# Nanobody design against a biotin/lipoyl-binding carrier protein

The target is a biotin/lipoyl-binding carrier protein from Actinomycetes.

Target sequence: MPGRRGSPSQAPPHRHLTGGRTGGAPVAEEVRAEMVANVWKVVAAQGDTVDDGDVLVILESMKMEIPVVVETAGTVTELRVGEGDVVQEGDVIAVID

Starting nanobody, numbered sequentially along the chain: QVQLQESGGGSVQAGGSLKLSCAASGRTSKIIKMGWFRQAPGQDREFVATIYSKGIANYADSVKGRFTISRDNAKNTGYLQMNSLKPEDTAVYYCAALVYISGSSPGLYWYWGQGTQVTVSS

The two are predicted to dock like this:
């Protein structure tokens, strides 16, 4: 029986942003779609506290389920997609702060 | 490094019921999805059912209405209630878990149990 490895690396943390966090403008984590897909299920809600590995949404592309997971713990400050939406590569799905 | 231990397999008459269990141990804090797959002799392994930690479940068409997947997140244990069993349900049933692993190679990884035999006699 073959094992199954997980998805490629999630969207990188904000390592390309300049400066560190400041009290007035914290750097939020943007969770982005890695490919064109349909939003099959929305699992998290705006205002939720999430830990790394928690599922935000489940996408569907070419009959494959693609769970989108949090990489850095925080609060879901924005949820920009709903069930039935189509996302494109690079679209922001959620903002974690 | 998650280990899965299946139990509950055995032999029953057609129309009977069995409940399979799958206990996960090891790095179990981020089990995203648990599931069951089965393989009959001479056939490819086929999907039976999966369930996410929040309860979202999917079933193969061949088992809808007869099988129910569930999980107990506190116990890191998944279950498959199999009712109205048919001879064609005879197979080795494998538990699987999709686990988020953090670190230098973060990602989602599948882990598999050893399998448990289910035999349904007509």
């Amino acid at each position: 029986m073959p094992g199954r490895r997980g998805s490629p690396s999630q969207a990188p943390p904000h390592r390309h942003l300049t400066g560190g966090r400041t009290g007035g403008a914290p750097v939020a984590e943007e969770v982005r779609a890695e490919m064109v897909a349909n939003v099959w299920k929305v699992v998290a809600a705006q205002g939720d506290t999430v830990d790394d590995g928690d599922v935000l949404v489940i996408l569907e592309s070419m009959k494959m389920e693609i769970p989108v997971v949090v990489e850095t713990a925080g609060t879901v400050t924005e949820l920009r997609v709903g069930e039935g939406d189509v996302v494109q590569e690079g679209d922001v799905i959620a903002v974690i702060d | 490094q998650v280990q899965l231990q299946e139990s509950g397999g055995g032999s029953v008459q057609a129309g009977g019921s069995l409940k399979l269990s799958c206990a996960a141990s090891g790095r179990t804090s981020k089990i995203i999805k648990m599931g069951w797959f089965r393989q009959a002799p001479g056939q490819d392994r086929e999907f039976v059912a999966t369930i996410y930690s929040k309860g979202i479940a999917n079933y193969a068409d061949s088992v809808k209405g007869r099988f129910t997947i569930s999980r107990d997140n506190a116990k890191n244990t998944g279950y498959l209630q199999m009712n109205s069993l048919k001879p064609e349900d005879t197979a080795v049933y494998y538990c699987a878990a999709l686990v988020y692993i953090s670190g230098s190679s973060p990602g989602l990884y599948w882990y598999w149990g050893q399998g448990t035999q289910v035999t349904v006699s007509s």

All structures and binding changes here are computed predictions, with none measured in the lab.

## Round 1

Binder Tyr52, in CDR2, lies against target Ile58 and Pro67 and hydrogen-bonds to Glu65. What does the replacement Y52M do?

Computed binding goes down sharply, and no reliable pose emerges. Methionine is hydrophobic but probably cannot substitute for a flat ring tipped with a hydroxyl.

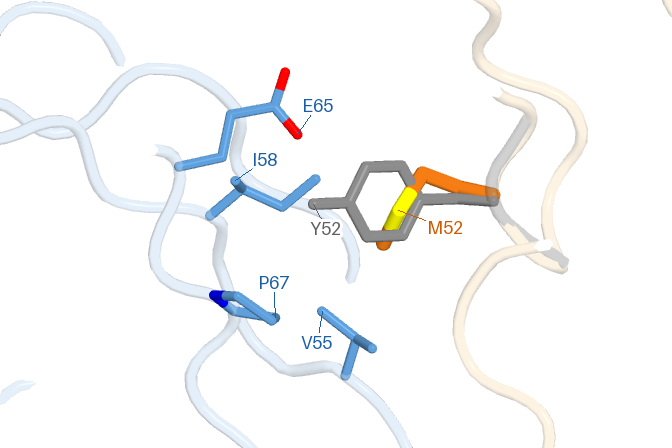
Y52M overlaid on the earlier pose near Ile58, Glu65 and Pro67, with the old side chain gray, the new one orange and target residues blue. In every panel, a dashed line is a polar contact in that particular model; the discussion ignores those that don't recur across predictions.

## Round 2

Binder Ile56 rests on target Trp40 and Lys41, while Leu108 and, faintly, Leu98 share target Pro67 with Tyr52. How does Y52I/I56V/L98R/L108K fare?

It is predicted to be deleterious, and its placement is uncertain. Losing the ring and bringing charges near a nonpolar proline could both hurt, but their effects cannot be separated.

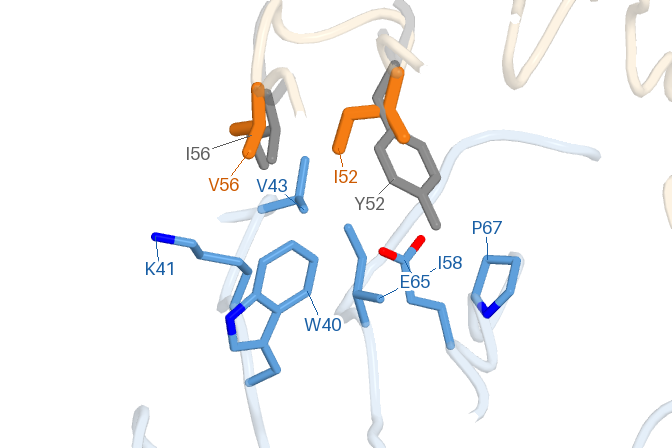
Y52I/I56V overlaid on the earlier pose near target Trp40, Lys41, Ile58 and Pro67.

## Round 3

What if Y52E puts an acid where the binder's tyrosine meets target Ile58, Pro67 and Glu65?

Predicted affinity decreases steeply, with no dependable docking. Glutamate would cover the hydrophobic residues poorly and probably repel Glu65.

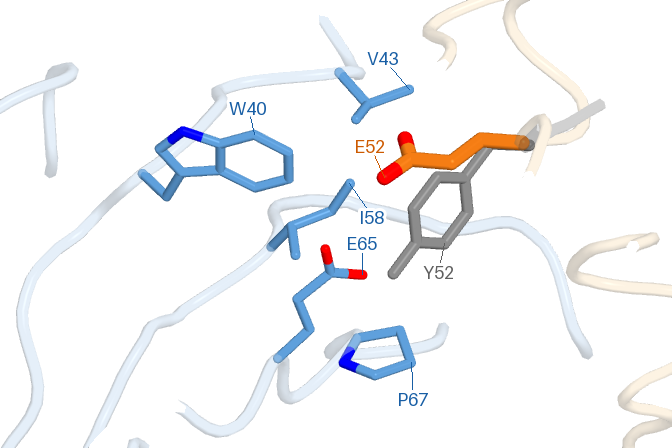
Y52E overlaid on the earlier pose near target Ile58, Glu65 and Pro67.

## Round 4

In CDR1, binder Ile32 sits against target Val55. How does I32M compare?

Computed binding goes down heavily, and the complex is poorly defined. The longer, more flexible methionine may not fit the available space.

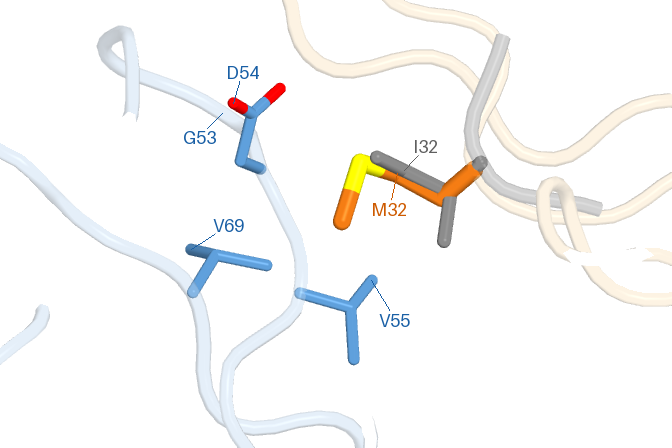
I32M overlaid on the earlier pose near target Val55 and Val69.

## Round 5

Binder Lys54 touches target Val43, Leu98 grazes Pro67, and Tyr100 covers Asp52, Gly53 and Val69. Binder Tyr109 has no lasting partner. What follows from K54R/L98I/Y100F/Y109W?

The set is predicted to be strongly deleterious and yields no trustworthy pose. Each replacement is chemically conservative, and the contacts do not reveal which is responsible.

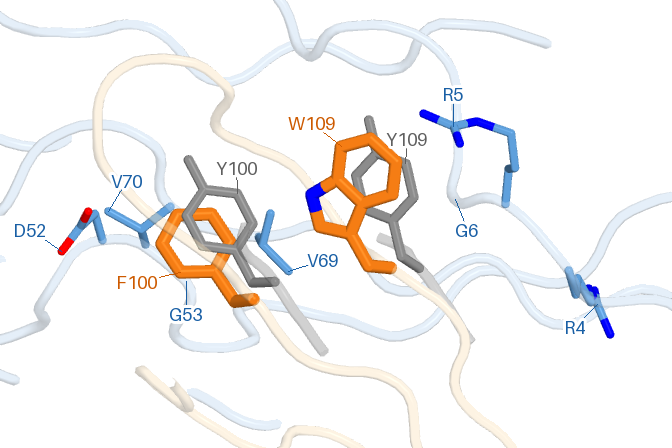
Y100F/Y109W overlaid on the earlier pose near target Arg4, Arg5, Asp52 and Val69.

## Round 6

Target Glu65 forms a salt bridge with binder Lys33 and hydrogen bonds with Tyr52 and Asn58, the last of which also touches target Trp40. What does K33H/Y52K/N58Y/Y109E do to these residues and the unengaged binder Tyr109?

Predicted affinity decreases greatly, and the binder finds no clear position. Changing all three partners of Glu65 at once plausibly dismantles this polar cluster.

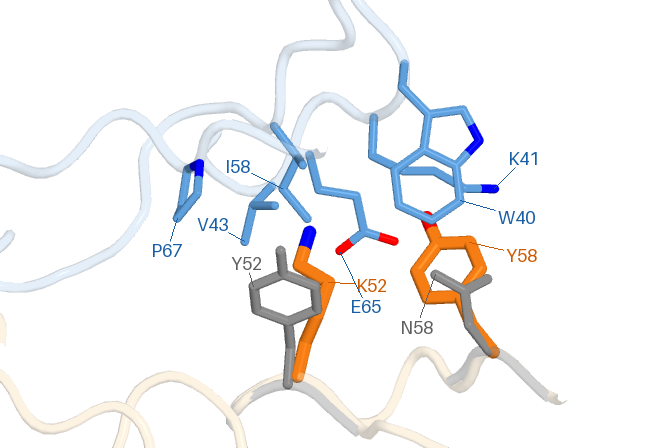
Y52K/N58Y overlaid on the earlier pose near target Trp40, Ile58 and Glu65.

## Round 7

What happens when I32V shortens the binder side chain that leans on target Val55?

Computed binding goes up, and this variant becomes the parent sequence. The pose shifts, with Val32 now against target Pro67. Given the result with methionine, a compact side chain may let the binder settle more comfortably.

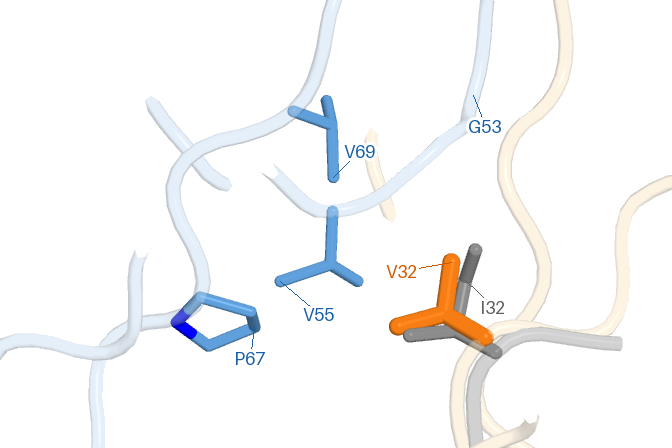
I32V near target Gly53, Val55, Pro67 and Val69.

## Round 8

Binder Tyr52 and Asn58 both hydrogen-bond to target Glu65, Ser102 brushes target Asp52, and Trp110 makes no steady contact. How does Y52F/N58K/S102N/W110L compare with the parent sequence?

Predicted affinity decreases. In a shifted pose, binder Lys58 meets target Trp40 and forms a salt bridge with Glu65, Asn102 hydrogen-bonds to target Asp52, and Leu98 settles on Pro67. Binder Phe52 keeps the packing but cannot make the hydrogen bond, and Lys33 loses its salt bridge. The new contacts apparently fail to offset the losses.

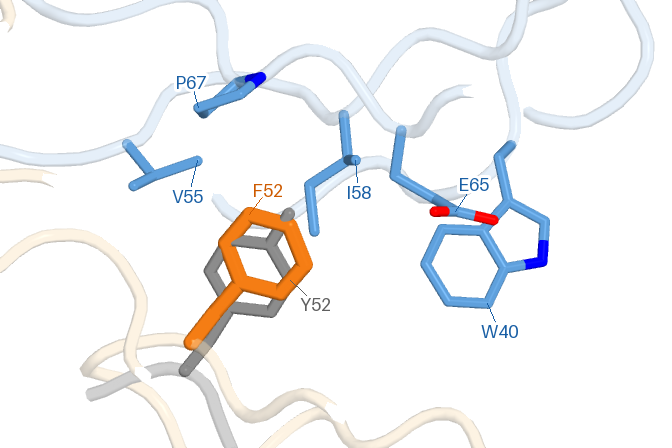
Y52F near target Ile58, Glu65 and Pro67.

## Round 9

Binder Leu98, in CDR3, only skims target Pro67. What is the effect of L98N?

The replacement is predicted to be deleterious. Asn98 makes similarly slight contact, while the pose moves and binder Leu108 comes onto Pro67. These contacts do not explain the loss, though leucine might help support the loop.

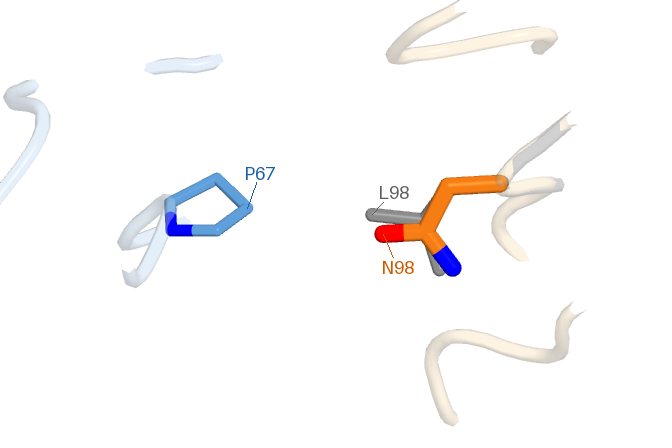
L98N near target Pro67, with the old binder overlaid on the new pose.

## Round 10

Binder Ser105, also in CDR3, has no consistent target contact. What does S105D do?

Computed binding goes down sharply, leaving no credible pose. No lost contact accounts for this, although the added charge could alter the loop's shape.

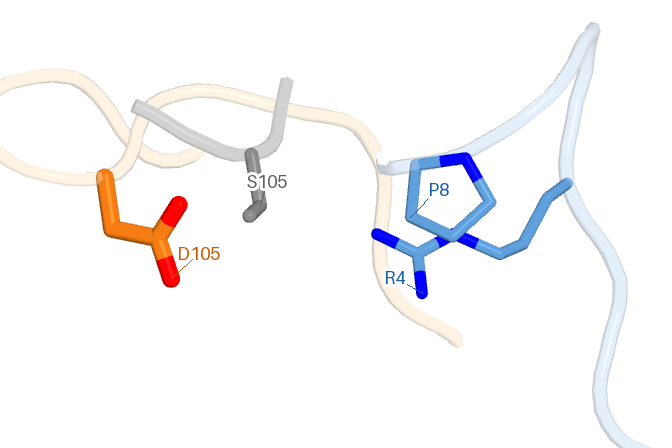
S105D overlaid on the earlier pose near target Arg4 and Pro8.

## Round 11

In CDR2, binder Ala57 likewise lacks a steady partner. How does A57D fare?

Predicted affinity increases, so Asp57 joins Val32 in the parent sequence. The pose shifts, yet the aspartate makes no stable contact either. Any benefit is presumably indirect, perhaps through neighbouring binder Ile56 and Asn58.

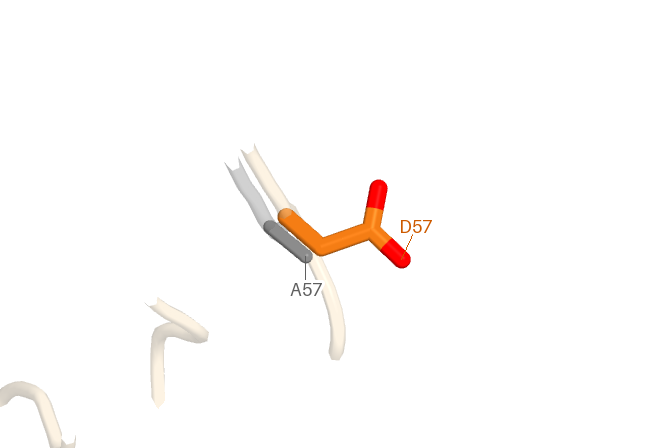
A57D, with no target residue close enough to be drawn.

## Round 12

Binder Lys30, in CDR1, touches target Gly53 and forms a salt bridge with Asp54. What comes of K30E?

It is predicted to be highly deleterious, and the docking becomes unreliable. Charge reversal removes the salt bridge and probably sets up repulsion from target Asp51, Asp52 and Asp54.

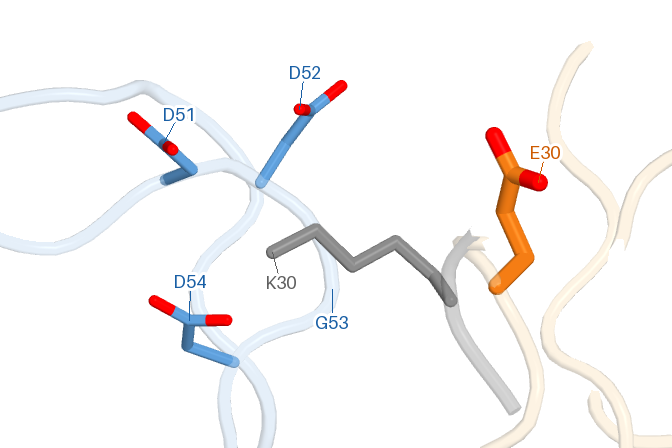
K30E overlaid on the earlier pose near target Asp51, Asp52, Gly53 and Asp54.

## Round 13

Binder Lys30 pairs with target Asp54, and Tyr100 lies over Asp52, Gly53 and Val69. Binder Val32 now just grazes target Gly53, Val55, Pro67 and Val69, while Pro106 has no firm contact. What does K30W/V32I/Y100N/P106N do?

Predicted affinity decreases drastically, with no well-defined complex. Losing both a positive charge and a ring at the acidic loop is a likely cause, though no replacement is isolated.

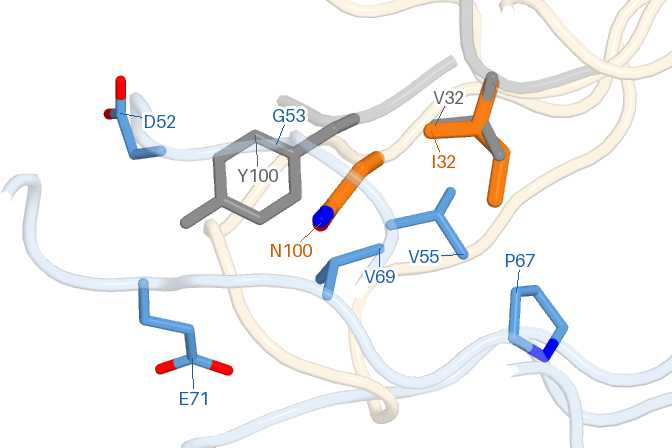
Y100N/V32I overlaid on the earlier pose near target Asp52, Gly53, Val55 and Val69.

## Round 14

Binder Tyr52 still contacts target Ile58 and Pro67 and hydrogen-bonds to Glu65. What does Y52F do on its own?

Computed binding goes down steeply, and no convincing pose remains. Only the hydroxyl is removed, which suggests that its bond to Glu65 is central. Phe52 does dock in round 8, where binder Lys58 may partly compensate.

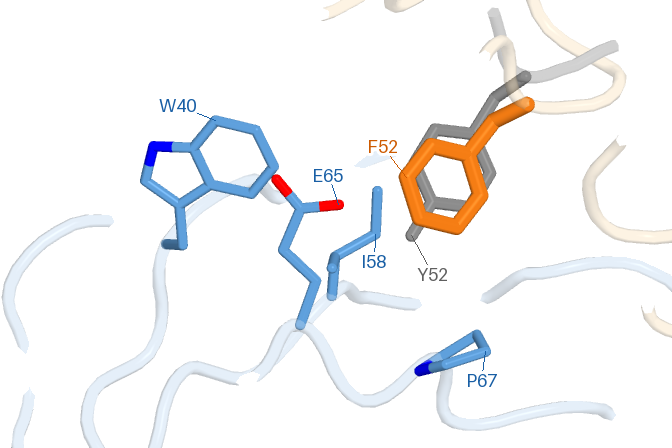
Y52F near target Trp40, Ile58, Glu65 and Pro67.

## Round 15

Binder Val32 lightly touches target Gly53, Val55, Pro67 and Val69. How does the larger side chain of V32Y perform?

The replacement is predicted to be severely deleterious, and the binder cannot be placed with confidence. Valine outperforms isoleucine, methionine and tyrosine here, consistent with a cramped site.

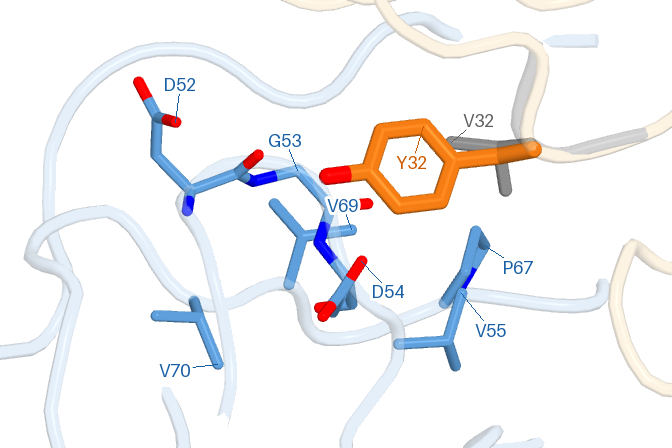
V32Y overlaid on the earlier pose near target Gly53, Val55, Pro67 and Val69.

## Round 16

Binder Lys33 forms a salt bridge with target Glu65, while Ser104, Ser105 and Gly107 in CDR3 have no regular partners. What results from K33V/S104P/S105N/G107H?

Computed binding goes up, and all four replacements enter the parent sequence. Binder Val33, Pro104 and Asn105 make no steady contact, and His107 only brushes target Arg15, His16 and Leu17. As the pose shifts, binder Thr50 gains a hydrogen bond to Glu65, Lys30 gains one to the backbone of target Asp52, and Ile56 reaches target Ile58.

Thr50 may make up for the lost salt bridge, and proline may stiffen CDR3, but no single replacement can take the credit.

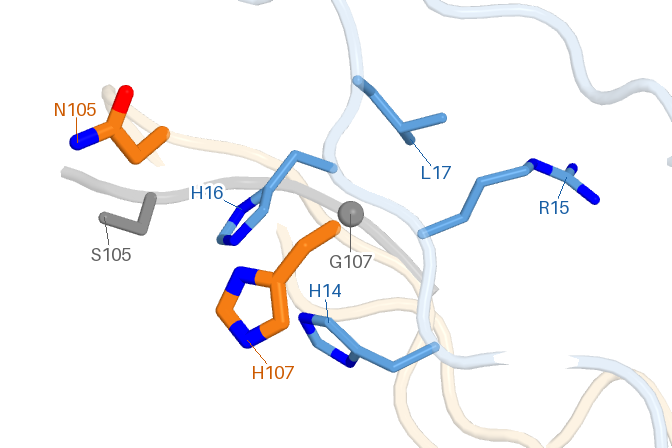
G107H/S105N near target His14, Arg15, His16 and Leu17, with the old binder overlaid on the new pose.

## Round 17

Binder Ile56 now contacts target Trp40, Lys41 and Ile58. What happens with its isomer, in I56L?

Predicted affinity decreases sharply. The pose moves, and Leu56 retains only Lys41. Isoleucine's branch near the backbone probably fits this surface in a way that leucine cannot.

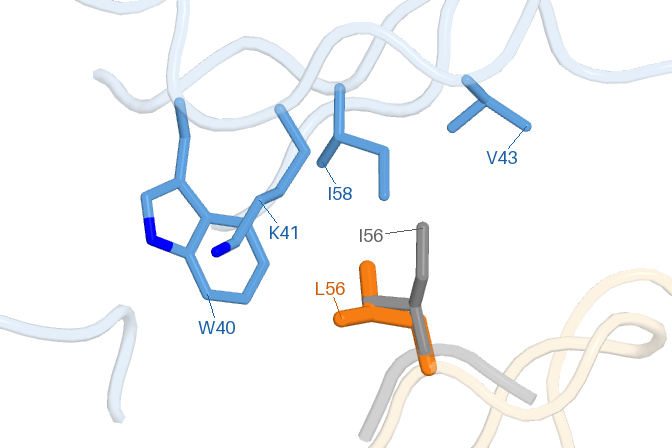
I56L near target Trp40, Lys41, Val43 and Ile58.

## Round 18

Binder Tyr100 lies against target Leu17, Asp52, Gly53 and Val69 and hydrogen-bonds to Asp52. What does Y100F do alone?

It is predicted to be neutral, and the parent sequence keeps Tyr100. Phe100 holds on to Asp52, Gly53 and Val69 but gives up Leu17 and the hydrogen bond. Binder Pro106 and Leu108 lose their backbone bonds to target Leu17 and Arg15, and Leu108 comes off Leu17. The ring's remaining contacts therefore seem to matter more than the hydroxyl or these links.

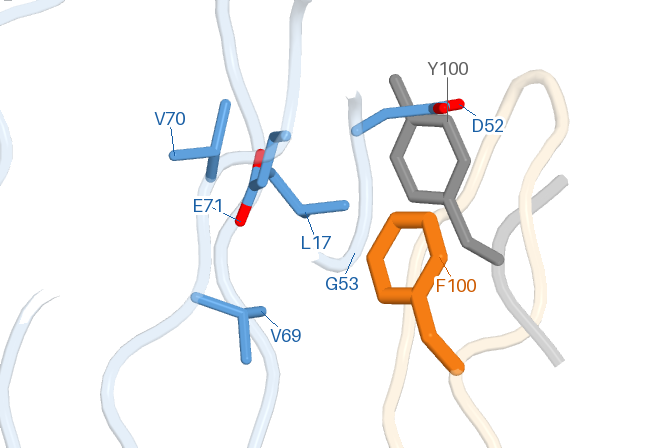
Y100F near target Leu17, Asp52, Gly53 and Val69.

## The resulting design

The best design is that of round 16, carrying I32V/K33V/A57D/S104P/S105N/G107H. Its predicted binding is far stronger than that of the starting nanobody, and its interface is modelled with confidence.

Final sequence: QVQLQESGGGSVQAGGSLKLSCAASGRTSKIVVMGWFRQAPGQDREFVATIYSKGIDNYADSVKGRFTISRDNAKNTGYLQMNSLKPEDTAVYYCAALVYISGPNPHLYWYWGQGTQVTVSS

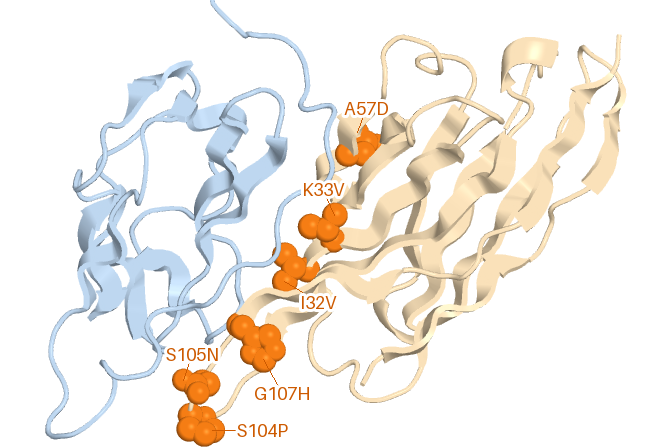
The whole final complex, with the target pale blue, the binder pale orange and side chains that differ from the start shown as orange spheres.

## What the predictions favor

At the centre, the predictions favor tyrosine at binder position 52, with its ring on target Ile58 and Pro67 and its hydroxyl on Glu65. Binder Thr50 and Asn58 also hydrogen-bond to that glutamate, and in this setting Lys33 is dispensable. Binder position 56 prefers isoleucine to leucine against target Trp40, Lys41 and Ile58.

At the target's acidic loop, the predictions favor lysine at binder position 30, paired with Asp54, and an aromatic ring at 100, where tyrosine and phenylalanine do about equally well. Binder position 32 is best kept small, with valine the preferred choice.

The target's N-terminal stretch also runs along binder Phe37, Phe47, Pro106, Leu108, Tyr109 and Trp110, although some of these links can go with little predicted cost. Binder Asp57 is favored despite having no steady contact.

The predictions argue against acids at binder positions 30, 52 and 105, bulk at 32, asparagine at 98, and any loss of the Tyr52 hydroxyl.